Designing an antibody Fv against a Sneathia colicin D immunity protein domain

The target is a colicin D immunity protein domain-containing protein from Sneathia, possibly just one domain of it: MKFIDYINKIKKHLSNPNKTCDEYFKFYMEIDSNYPSKNLSYDEEYFVDDIREVTEYTEYWNKTKHFKKLDEELKKVLAKYGY

The starting Fv, with each chain numbered sequentially from its first residue: VH: EVQLLESGGGLVQPGGSLRLSCAASGFNFSSSSTAWVRQAPGKGLEWVSRIRDSDGATHYADSVKGRFTISRDNSKNTLYLQMNSLRAEDTAVYYCAGGGSVTSIGGTRHLPGHYGHWGQGTLVTVSS VL: DIQMTQSPSSLSASVGDRVTITCRASQSIRIPLAWYQQKPGKAPKLLIYKAEKLQTGVPSRFSGSGSGTEFSLTISGLQPDDFATYYCQQESDSTSTFGQGTKVEIK

This is the structural model for those sequences.
Amino acid sequence: MKFIDYINKIKKHLSNPNKTCDEYFKFYMEIDSNYPSKNLSYDEEYFVDDIREVTEYTEYWNKTKHFKKLDEELKKVLAKYGY
Amino acid sequence: EVQLLESGGGLVQPGGSLRLSCAASGFNFSSSSTAWVRQAPGKGLEWVSRIRDSDGATHYADSVKGRFTISRDNSKNTLYLQMNSLRAEDTAVYYCAGGGSVTSIGGTRHLPGHYGHWGQGTLVTVSS
Amino acid sequence: DIQMTQSPSSLSASVGDRVTITCRASQSIRIPLAWYQQKPGKAPKLLIYKAEKLQTGVPSRFSGSGSGTEFSLTISGLQPDDFATYYCQQESDSTSTFGQGTKVEIK
């Protein structure tokens, strides 16, 4: 996955506040399994790693309120890197 | 078990050359950024050079540009430093360092530049 | 090049003390700082990555904070094993720079 596609998927997910638990799970599983790993700047590598720290717990979370907490962490990571 | 083993240090006269090697094992060398860091006797740490795992890009401290060349051979899991036109101020212990690993629920990840793996160092002495 | 200035250069402290070491960058950095511990005759050991995260196996009495140009390492409840020299390190796409070091000695 290219870095720009990764950013756009995350932003698209965060733009829709009305999701089912299954929609949340599908997004987080997809992003956790499919991340950019090649031709990244150091900033981009650190950003991807920060996102992966949020998404790696996805299999342990199966309730909408927990996913909403993960969304807040994703927003913090985006803000940290200026995306 | 992660190991980094430096070799090739020794005594050399000013203007001479040495080639340092760093043999790596116990981690995914081809996916880890690697660096040389030196420490003169009684002094602090000085970054010397690094080579990026993803594209092979090399960077050097101003003090060694044009004289030192970093390279790596992924088939041998080995990092190299070719040192030419050596000067007395190059006298130091030279450490091989690898990008830090972050261990979490999702497994081990490697971050560039946060060096979690270090060798024992090899001494280079530049003296008449 | 980004220069890293640590303070103090050395300090003396007693077991149980809280000590803070600071590191100042010559310009704002986006990639968070790393902190290392080094004992005489040994290779450095990574303590803190991403300015605030503990490396595996590092005691929780170590903590890091900061962003931009100002960073700190705090040792809460200093132990005999903590008498060492500490270095900060910045990374960028072109260079890496260590601070000059801070020696922590027993009082």

All structures and binding effects here are computed predictions, not laboratory measurements.

Candidate 1. The swaps are light-chain K50R in CDR-L2 and S92V in CDR-L3. The starting design has no reliable pose, so neither old residue has known contacts. The pair is inferior by the score, and the start remains the current lead. The variant cannot be placed confidently either, which leaves no structural explanation.

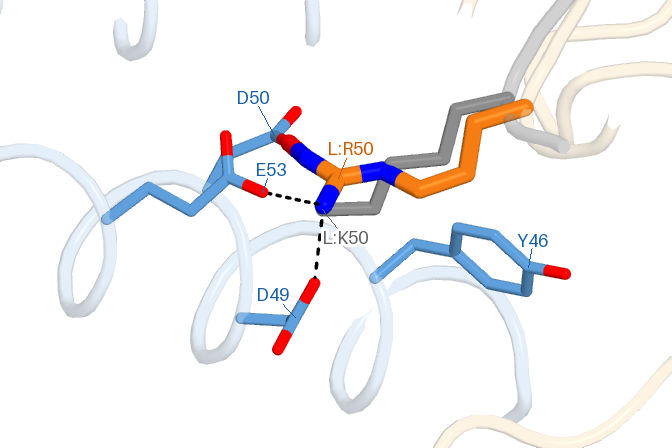
Light-chain K50R is shown with target Tyr46, Asp49, Asp50 and Glu53, with the old side chain gray, the new one orange and target residues blue. Dashes in these pictures mark polar contacts in a single prediction; the text goes by what most predictions agree on, which may be fewer bonds.

Candidate 2. Heavy-chain R109Y in CDR-H3 comes with light-chain P32D in CDR-L1, again without trustworthy contacts for the old residues. The result is a predicted loss, and both are dropped. The pose stays uncertain. Both swaps make the binder more negative, which may suit this acid-rich target poorly.

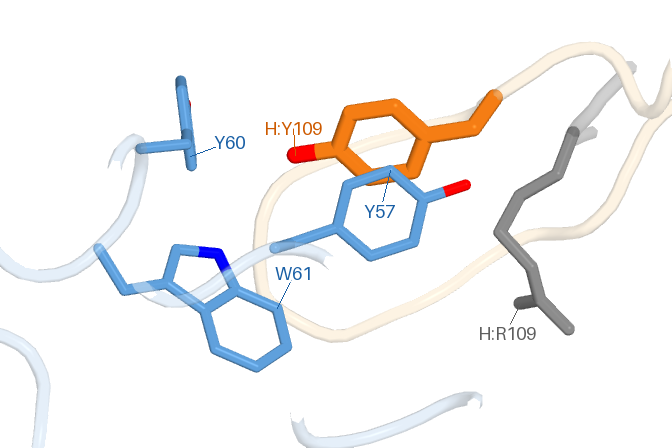
Heavy-chain R109Y is shown with target Tyr57, Tyr60 and Trp61, with the old binder laid onto the new pose.

Candidate 3. This combines heavy-chain G106R in CDR-H3 with light-chain K53R and E91Y in CDR-L2 and CDR-L3, none of which has a defined partner yet. The modelled interface improves, and this becomes the current lead. A credible pose appears: heavy-chain Arg106 forms a salt bridge with target Asp32 and rests against Glu56, light-chain Arg53 pairs with target Glu53, and light-chain Tyr91 packs and hydrogen-bonds with target Tyr46. Better charge matching and an aromatic contact are plausible reasons, though this candidate cannot separate them.

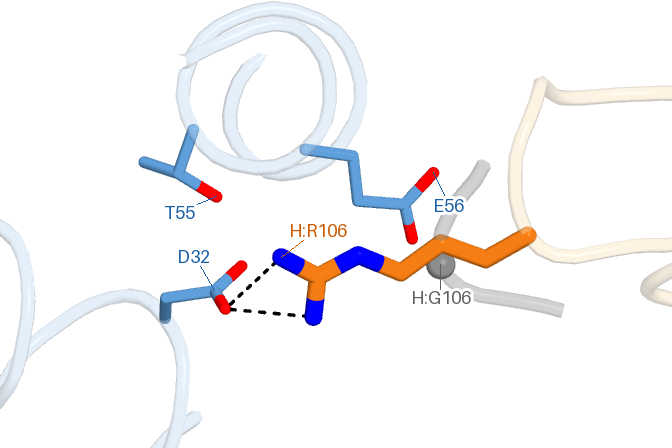
Heavy-chain G106R is shown with target Asp32, Thr55 and Glu56.

Candidate 4. Heavy-chain G113Y replaces a CDR-H3 glycine that only grazes target Tyr42. It is predicted to weaken binding sharply and is discarded. The model no longer settles on a pose. Possibly there is no room for a ring here, or the loop needs a backbone shape that glycine adopts most easily.

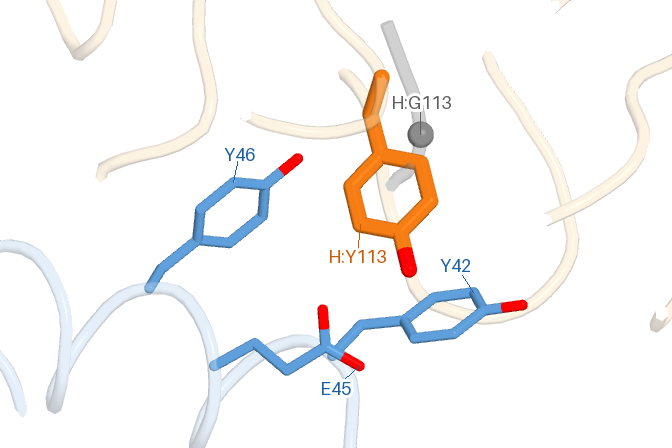
Heavy-chain G113Y is shown with target Tyr42, Glu45 and Tyr46.

Candidate 5. The swaps are light-chain P32A, K50R and D93R. Pro32 just brushes target Lys80, while Lys50 lies against target Tyr46 and forms salt bridges with Asp49, Asp50 and Glu53. Asp93, in CDR-L3, packs against target Ser41 and Tyr42 and hydrogen-bonds to the latter's backbone. The combination is expected to reduce affinity, so the current lead stays. With no dependable pose, the cause is unclear, but adding positive charge is evidently not enough.

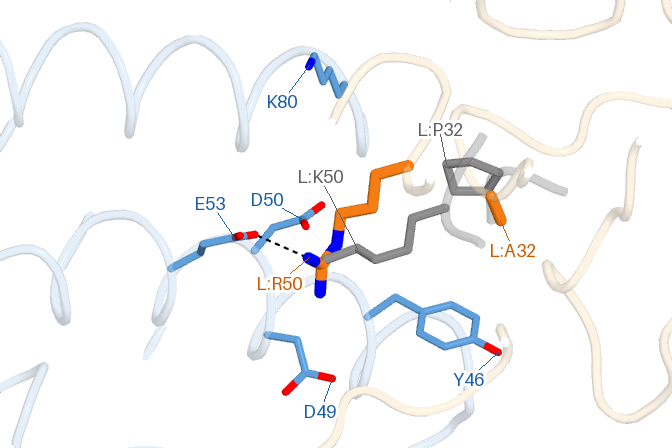
Light-chain K50R and P32A are shown with target Tyr46, Asp49, Asp50, Glu53 and Lys80.

Candidate 6. Heavy-chain V102Q changes a CDR-H3 valine in marginal contact with target Asp49 and Glu53, and light-chain R53N replaces the arginine paired with that same glutamate. The modelled interface deteriorates, and neither swap is kept. The pose becomes uncertain. Neutral asparagine cannot make a salt bridge, which may explain the loss, although the glutamine could contribute too.

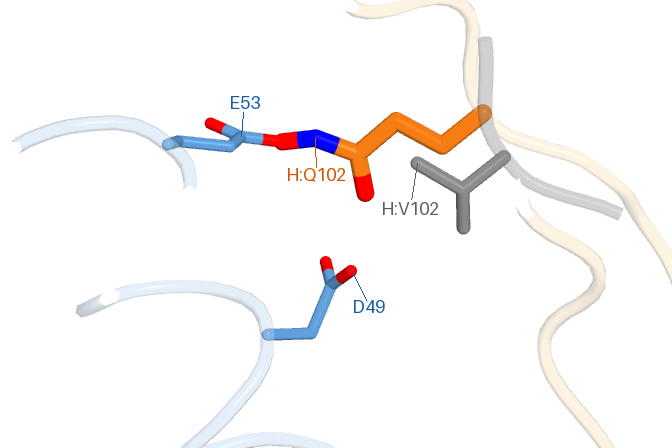
Heavy-chain V102Q is shown with target Asp49 and Glu53.

Candidate 7. Heavy-chain R106G removes the arginine contacting target Asp32 and Glu56, while light-chain P32I replaces the proline at the edge of target Lys80. This is a predicted gain and the new current lead. Heavy-chain Gly106 hardly reaches Glu56, but light-chain Ile32 packs against target Tyr46 and Tyr81. Light-chain Ile31 shifts from target Tyr42 and Asp43 to Lys80 and Tyr81, light-chain Glu52 gains a salt bridge to Lys80, and light-chain Lys50 loses its bridge to target Glu53. A branched hydrophobic side chain suits tyrosine rings, so better CDR-L1 packing is a reasonable inference.

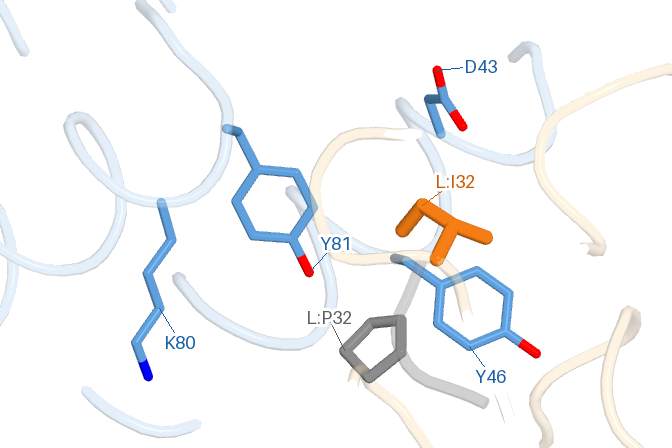
Light-chain P32I is shown with target Asp43, Tyr46, Lys80 and Tyr81.

Candidate 8. Heavy-chain V102Y is paired with light-chain R30K in CDR-L1. The valine now has no consistent contact, whereas the arginine bridges to target Asp43, packs against Tyr81 and hydrogen-bonds to its backbone. The pair is predicted to strengthen binding, and both carry forward. Heavy-chain Tyr102 hydrogen-bonds to target Asp49 and packs against Asp49 and Glu53. Light-chain Lys30 keeps the salt bridge and packing without the backbone bond, and light-chain Lys50 regains target Glu53. Tyrosine's reach and hydroxyl may be what helps, but neither swap is tested alone.

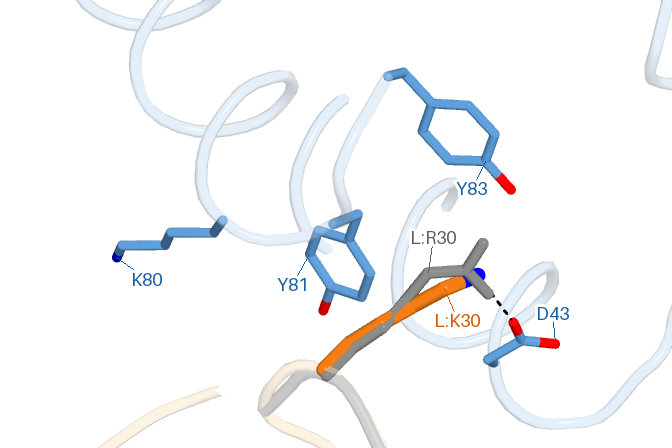
Light-chain R30K is shown with target Asp43, Lys80, Tyr81 and Tyr83.

Candidate 9. Here the swaps are heavy-chain R109G and light-chain K30W. Arg109 bridges to target Asp49 and Glu56, hydrogen-bonds to the Asp49 backbone and lies against the like-charged target Arg52. Lys30 holds target Asp43 and Tyr81. A large predicted loss follows, leaving the current lead in place. No convincing pose survives, probably because salt bridges are removed from both chains at once.

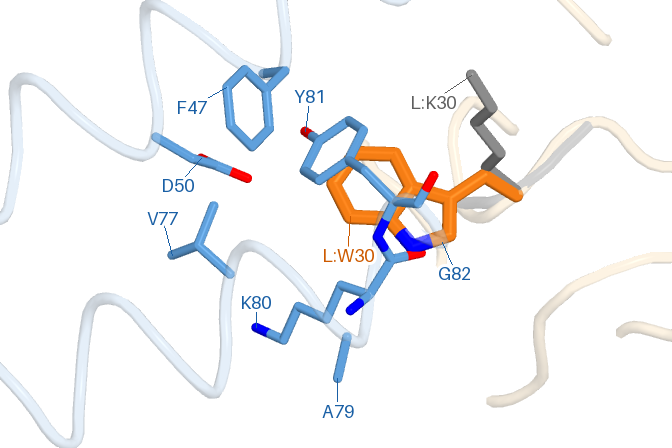
Light-chain K30W is shown with target residues including Asp50, Lys80 and Tyr81, with the variant laid onto the earlier design's pose.

Candidate 10. Heavy-chain R52Y and G113I come with light-chain I31H. Heavy-chain Arg52, in CDR-H2, bridges to target Glu45, packs against Tyr42 and hydrogen-bonds to the Leu40 backbone. Gly113 uses its own backbone to bond to target Tyr46, and Ile31 rests on target Lys80 and Tyr81. The candidate is far inferior by the score and is set aside. It has no reliable pose. Any of the swaps could be responsible, though the result agrees with candidate 4 in suggesting that heavy-chain 113 tolerates bulk poorly.

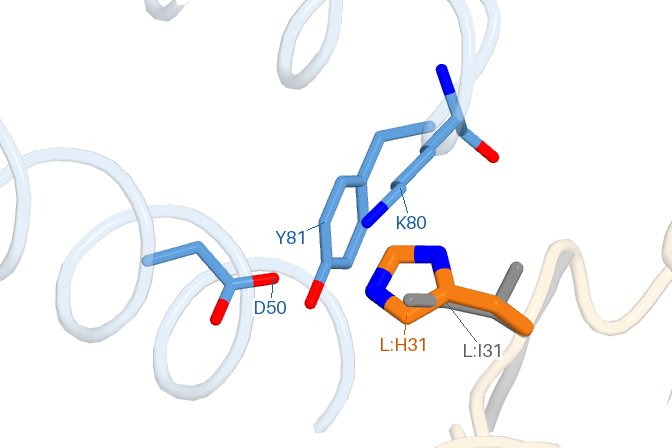
Light-chain I31H is shown with target Asp50, Lys80 and Tyr81, with the variant laid onto the earlier design's pose.

Candidate 11. Heavy-chain S32I changes a CDR-H1 serine with no persistent target contact. It is expected to enhance affinity and joins the current lead. The isoleucine makes no lasting contact either, so the interface does not explain the gain. Support for the neighbouring loops is possible, but that is a guess.

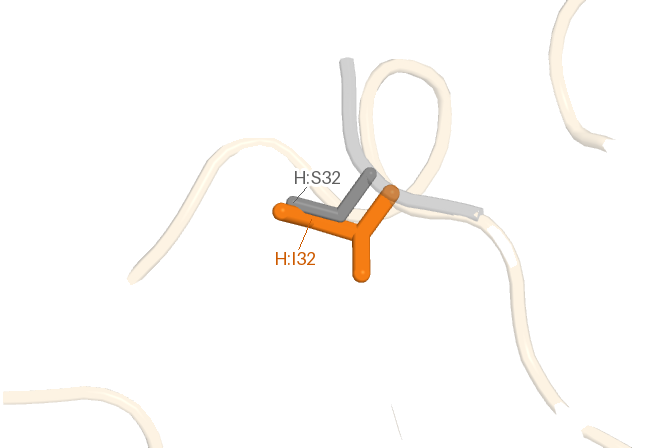
Heavy-chain S32I is shown, with no target residue close enough to draw.

Candidate 12. The swaps are heavy-chain R50I and R109H, plus light-chain Y91M. Arg50, in CDR-H2, packs and hydrogen-bonds with target Tyr42, Arg109 bridges to target Asp49 and Glu56, and Tyr91 lies against target Tyr46. The modelled interface deteriorates, so none is retained. Heavy-chain Ile50 scarcely meets Tyr42, heavy-chain His109 offers the two acids hydrogen bonds in place of salt bridges, and light-chain Met91 packs against Tyr42 instead of Tyr46. Each change could plausibly cost something.

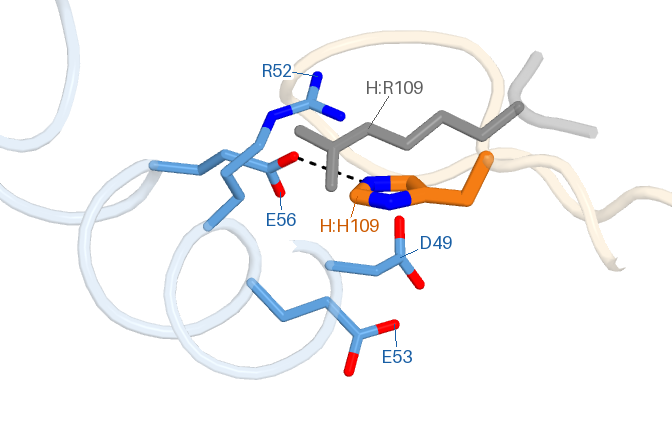
Heavy-chain R109H is shown with target Asp49, Arg52, Glu53 and Glu56.

Candidate 13. Heavy-chain L111E replaces a CDR-H3 leucine packed against target Tyr46 and Asp49. The predicted loss is large, and leucine stays. The glutamate finds no stable partner. Elsewhere in the heavy chain, Tyr102 loses target Asp49, Arg50 loses its hydrogen bond to target Tyr42 while His59 gains one, and Asp53 ends up near the like-charged target Glu45. Putting an acid beside target Asp49 probably both repels it and sacrifices hydrophobic packing.

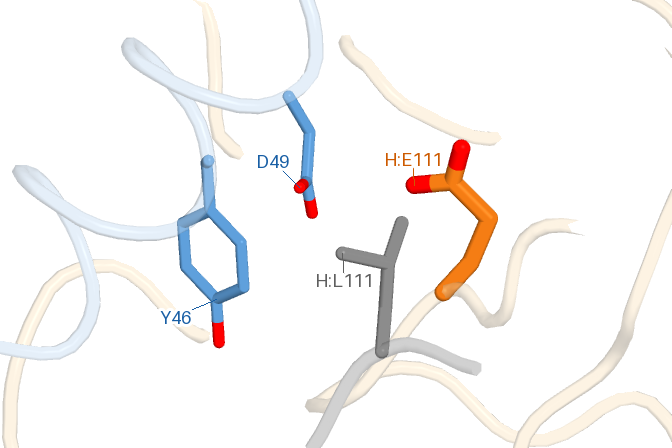
Heavy-chain L111E is shown with target Tyr46 and Asp49.

Candidate 14. Heavy-chain T108I alters a CDR-H3 threonine that does not regularly touch the target. It is predicted to weaken binding and is not kept. Isoleucine also stays out of contact, so the contacts offer no explanation.

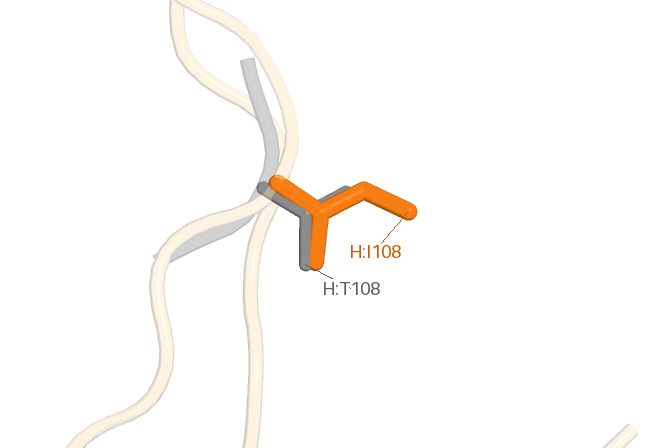
Heavy-chain T108I is shown, with no target residue near enough to draw.

Candidate 15. Heavy-chain G106R returns, this time alone, replacing a glycine that only skims target Glu56. The score is essentially unchanged, and the current lead keeps glycine. Arginine restores the salt bridge to target Asp32, packs against Glu56 and hydrogen-bonds to its backbone. Those contacts may merely repay the cost of immobilizing and desolvating a long side chain. This suggests that the light-chain swaps drove the gains in candidates 3 and 7.

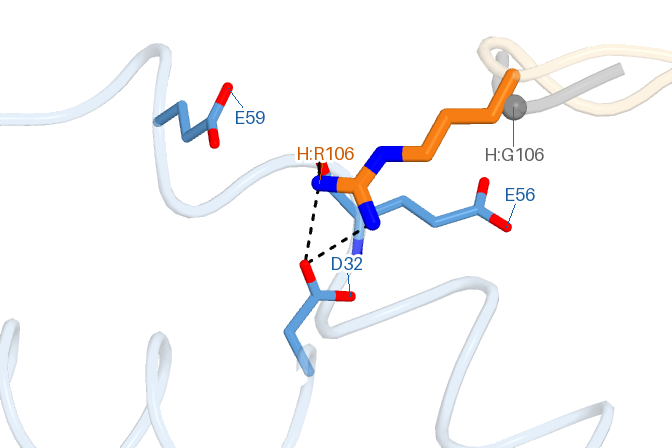
Heavy-chain G106R is shown with target Asp32, Glu56 and Glu59.

Candidate 16. Light-chain Y91M, also alone now, replaces the ring lying against target Tyr46. It is inferior by the score, so tyrosine remains. Methionine again moves to target Tyr42, and heavy-chain Tyr102 loses its packing against target Asp49 and Glu53. Heavy-chain Arg109 and light-chain Asp93 gain bonds to the target backbone, apparently without compensating. The aromatic contact with Tyr46 seems to matter, and its loss may account for part of candidate 12's result.

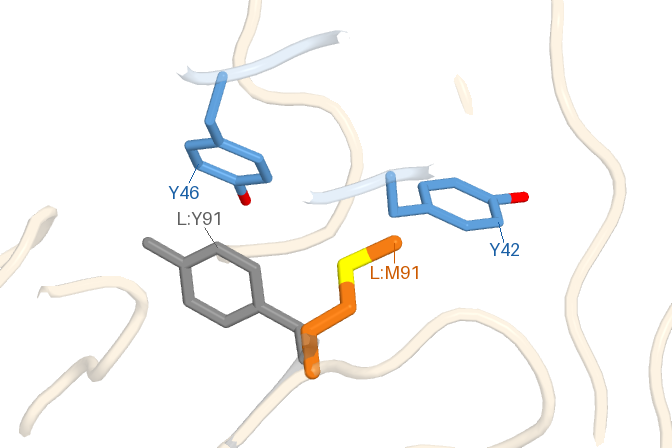
Light-chain Y91M is shown with target Tyr42 and Tyr46.

Candidate 17. Light-chain K30H replaces the lysine that bridges to target Asp43 and packs against Tyr81. It is expected to reduce affinity greatly and is dropped. Histidine still packs against Tyr81 and adds a bond to its backbone, but the salt bridge is gone. Since arginine and lysine both make that bridge, and the candidate with tryptophan also fares badly, this position probably needs a long, positively charged side chain.

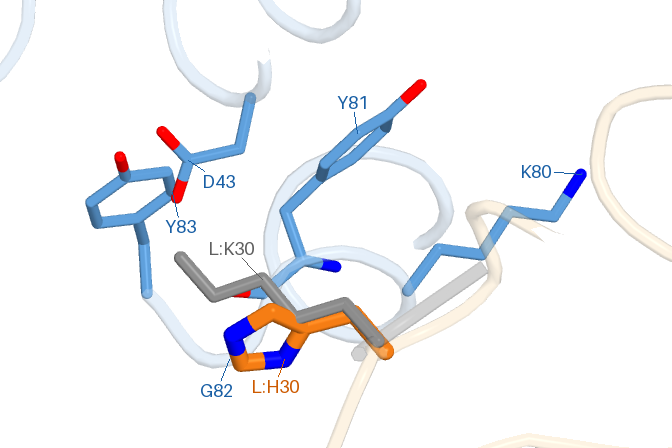
Light-chain K30H is shown with target Asp43, Lys80, Tyr81, Gly82 and Tyr83.

The best design overall is candidate 11, carrying heavy-chain S32I and V102Y and light-chain R30K, P32I, K53R and E91Y. It is far superior to the start by the score, although its predicted interface is only moderately confident.

Its sequence is: VH: EVQLLESGGGLVQPGGSLRLSCAASGFNFSSISTAWVRQAPGKGLEWVSRIRDSDGATHYADSVKGRFTISRDNSKNTLYLQMNSLRAEDTAVYYCAGGGSYTSIGGTRHLPGHYGHWGQGTLVTVSS VL: DIQMTQSPSSLSASVGDRVTITCRASQSIKIILAWYQQKPGKAPKLLIYKAERLQTGVPSRFSGSGSGTEFSLTISGLQPDDFATYYCQQYSDSTSTFGQGTKVEIK

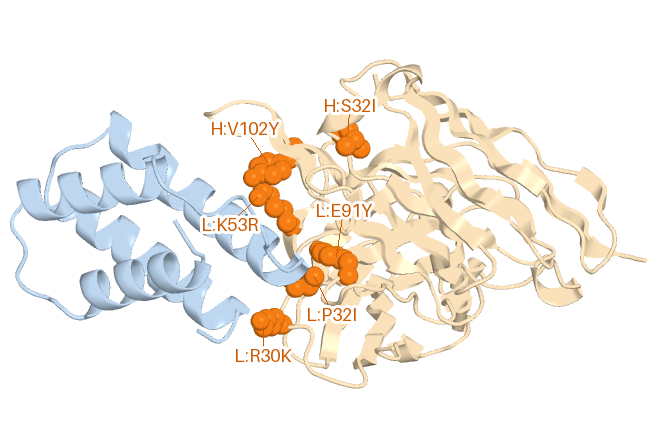
The whole final complex is shown with the target pale blue, the binder pale orange and side chains that differ from the start as orange spheres.

On this largely helical surface, the predictions favor close packing around the target's tyrosines. Target Tyr46 is central, meeting heavy-chain Leu111, Pro112 and His114 and light-chain Ile32, Lys50 and Tyr91. Single swaps support a hydrophobic residue at heavy-chain 111, an aromatic at light-chain 91 and glycine at heavy-chain 113, whose backbone bonds to Tyr46. Light-chain Ile31 and Ile32 cover target Tyr81, heavy-chain Arg50 and Arg52 hold Tyr42, and heavy-chain Ile105 reaches Tyr57 and Tyr60.

They also favor positive charges placed against particular target acids. The clearest case is light-chain Lys30 with Asp43. Less directly supported are light-chain Lys50 with Asp49 and Asp50, light-chain Arg53 with Glu53, heavy-chain Arg52 with Glu45, and heavy-chain Arg109 with Asp49 and Glu56. Heavy-chain Tyr102 adds a hydrogen bond to Asp49, and light-chain Glu52 answers the target's Lys80.

The changes to avoid, by these predictions, are an acid at heavy-chain 111, bulk at heavy-chain 113, and losing the charge at light-chain 30 or the ring at light-chain 91. An extra salt bridge need not help, as heavy-chain 106 shows, while positions out of contact, such as heavy-chain 32 and 108, can move the prediction either way.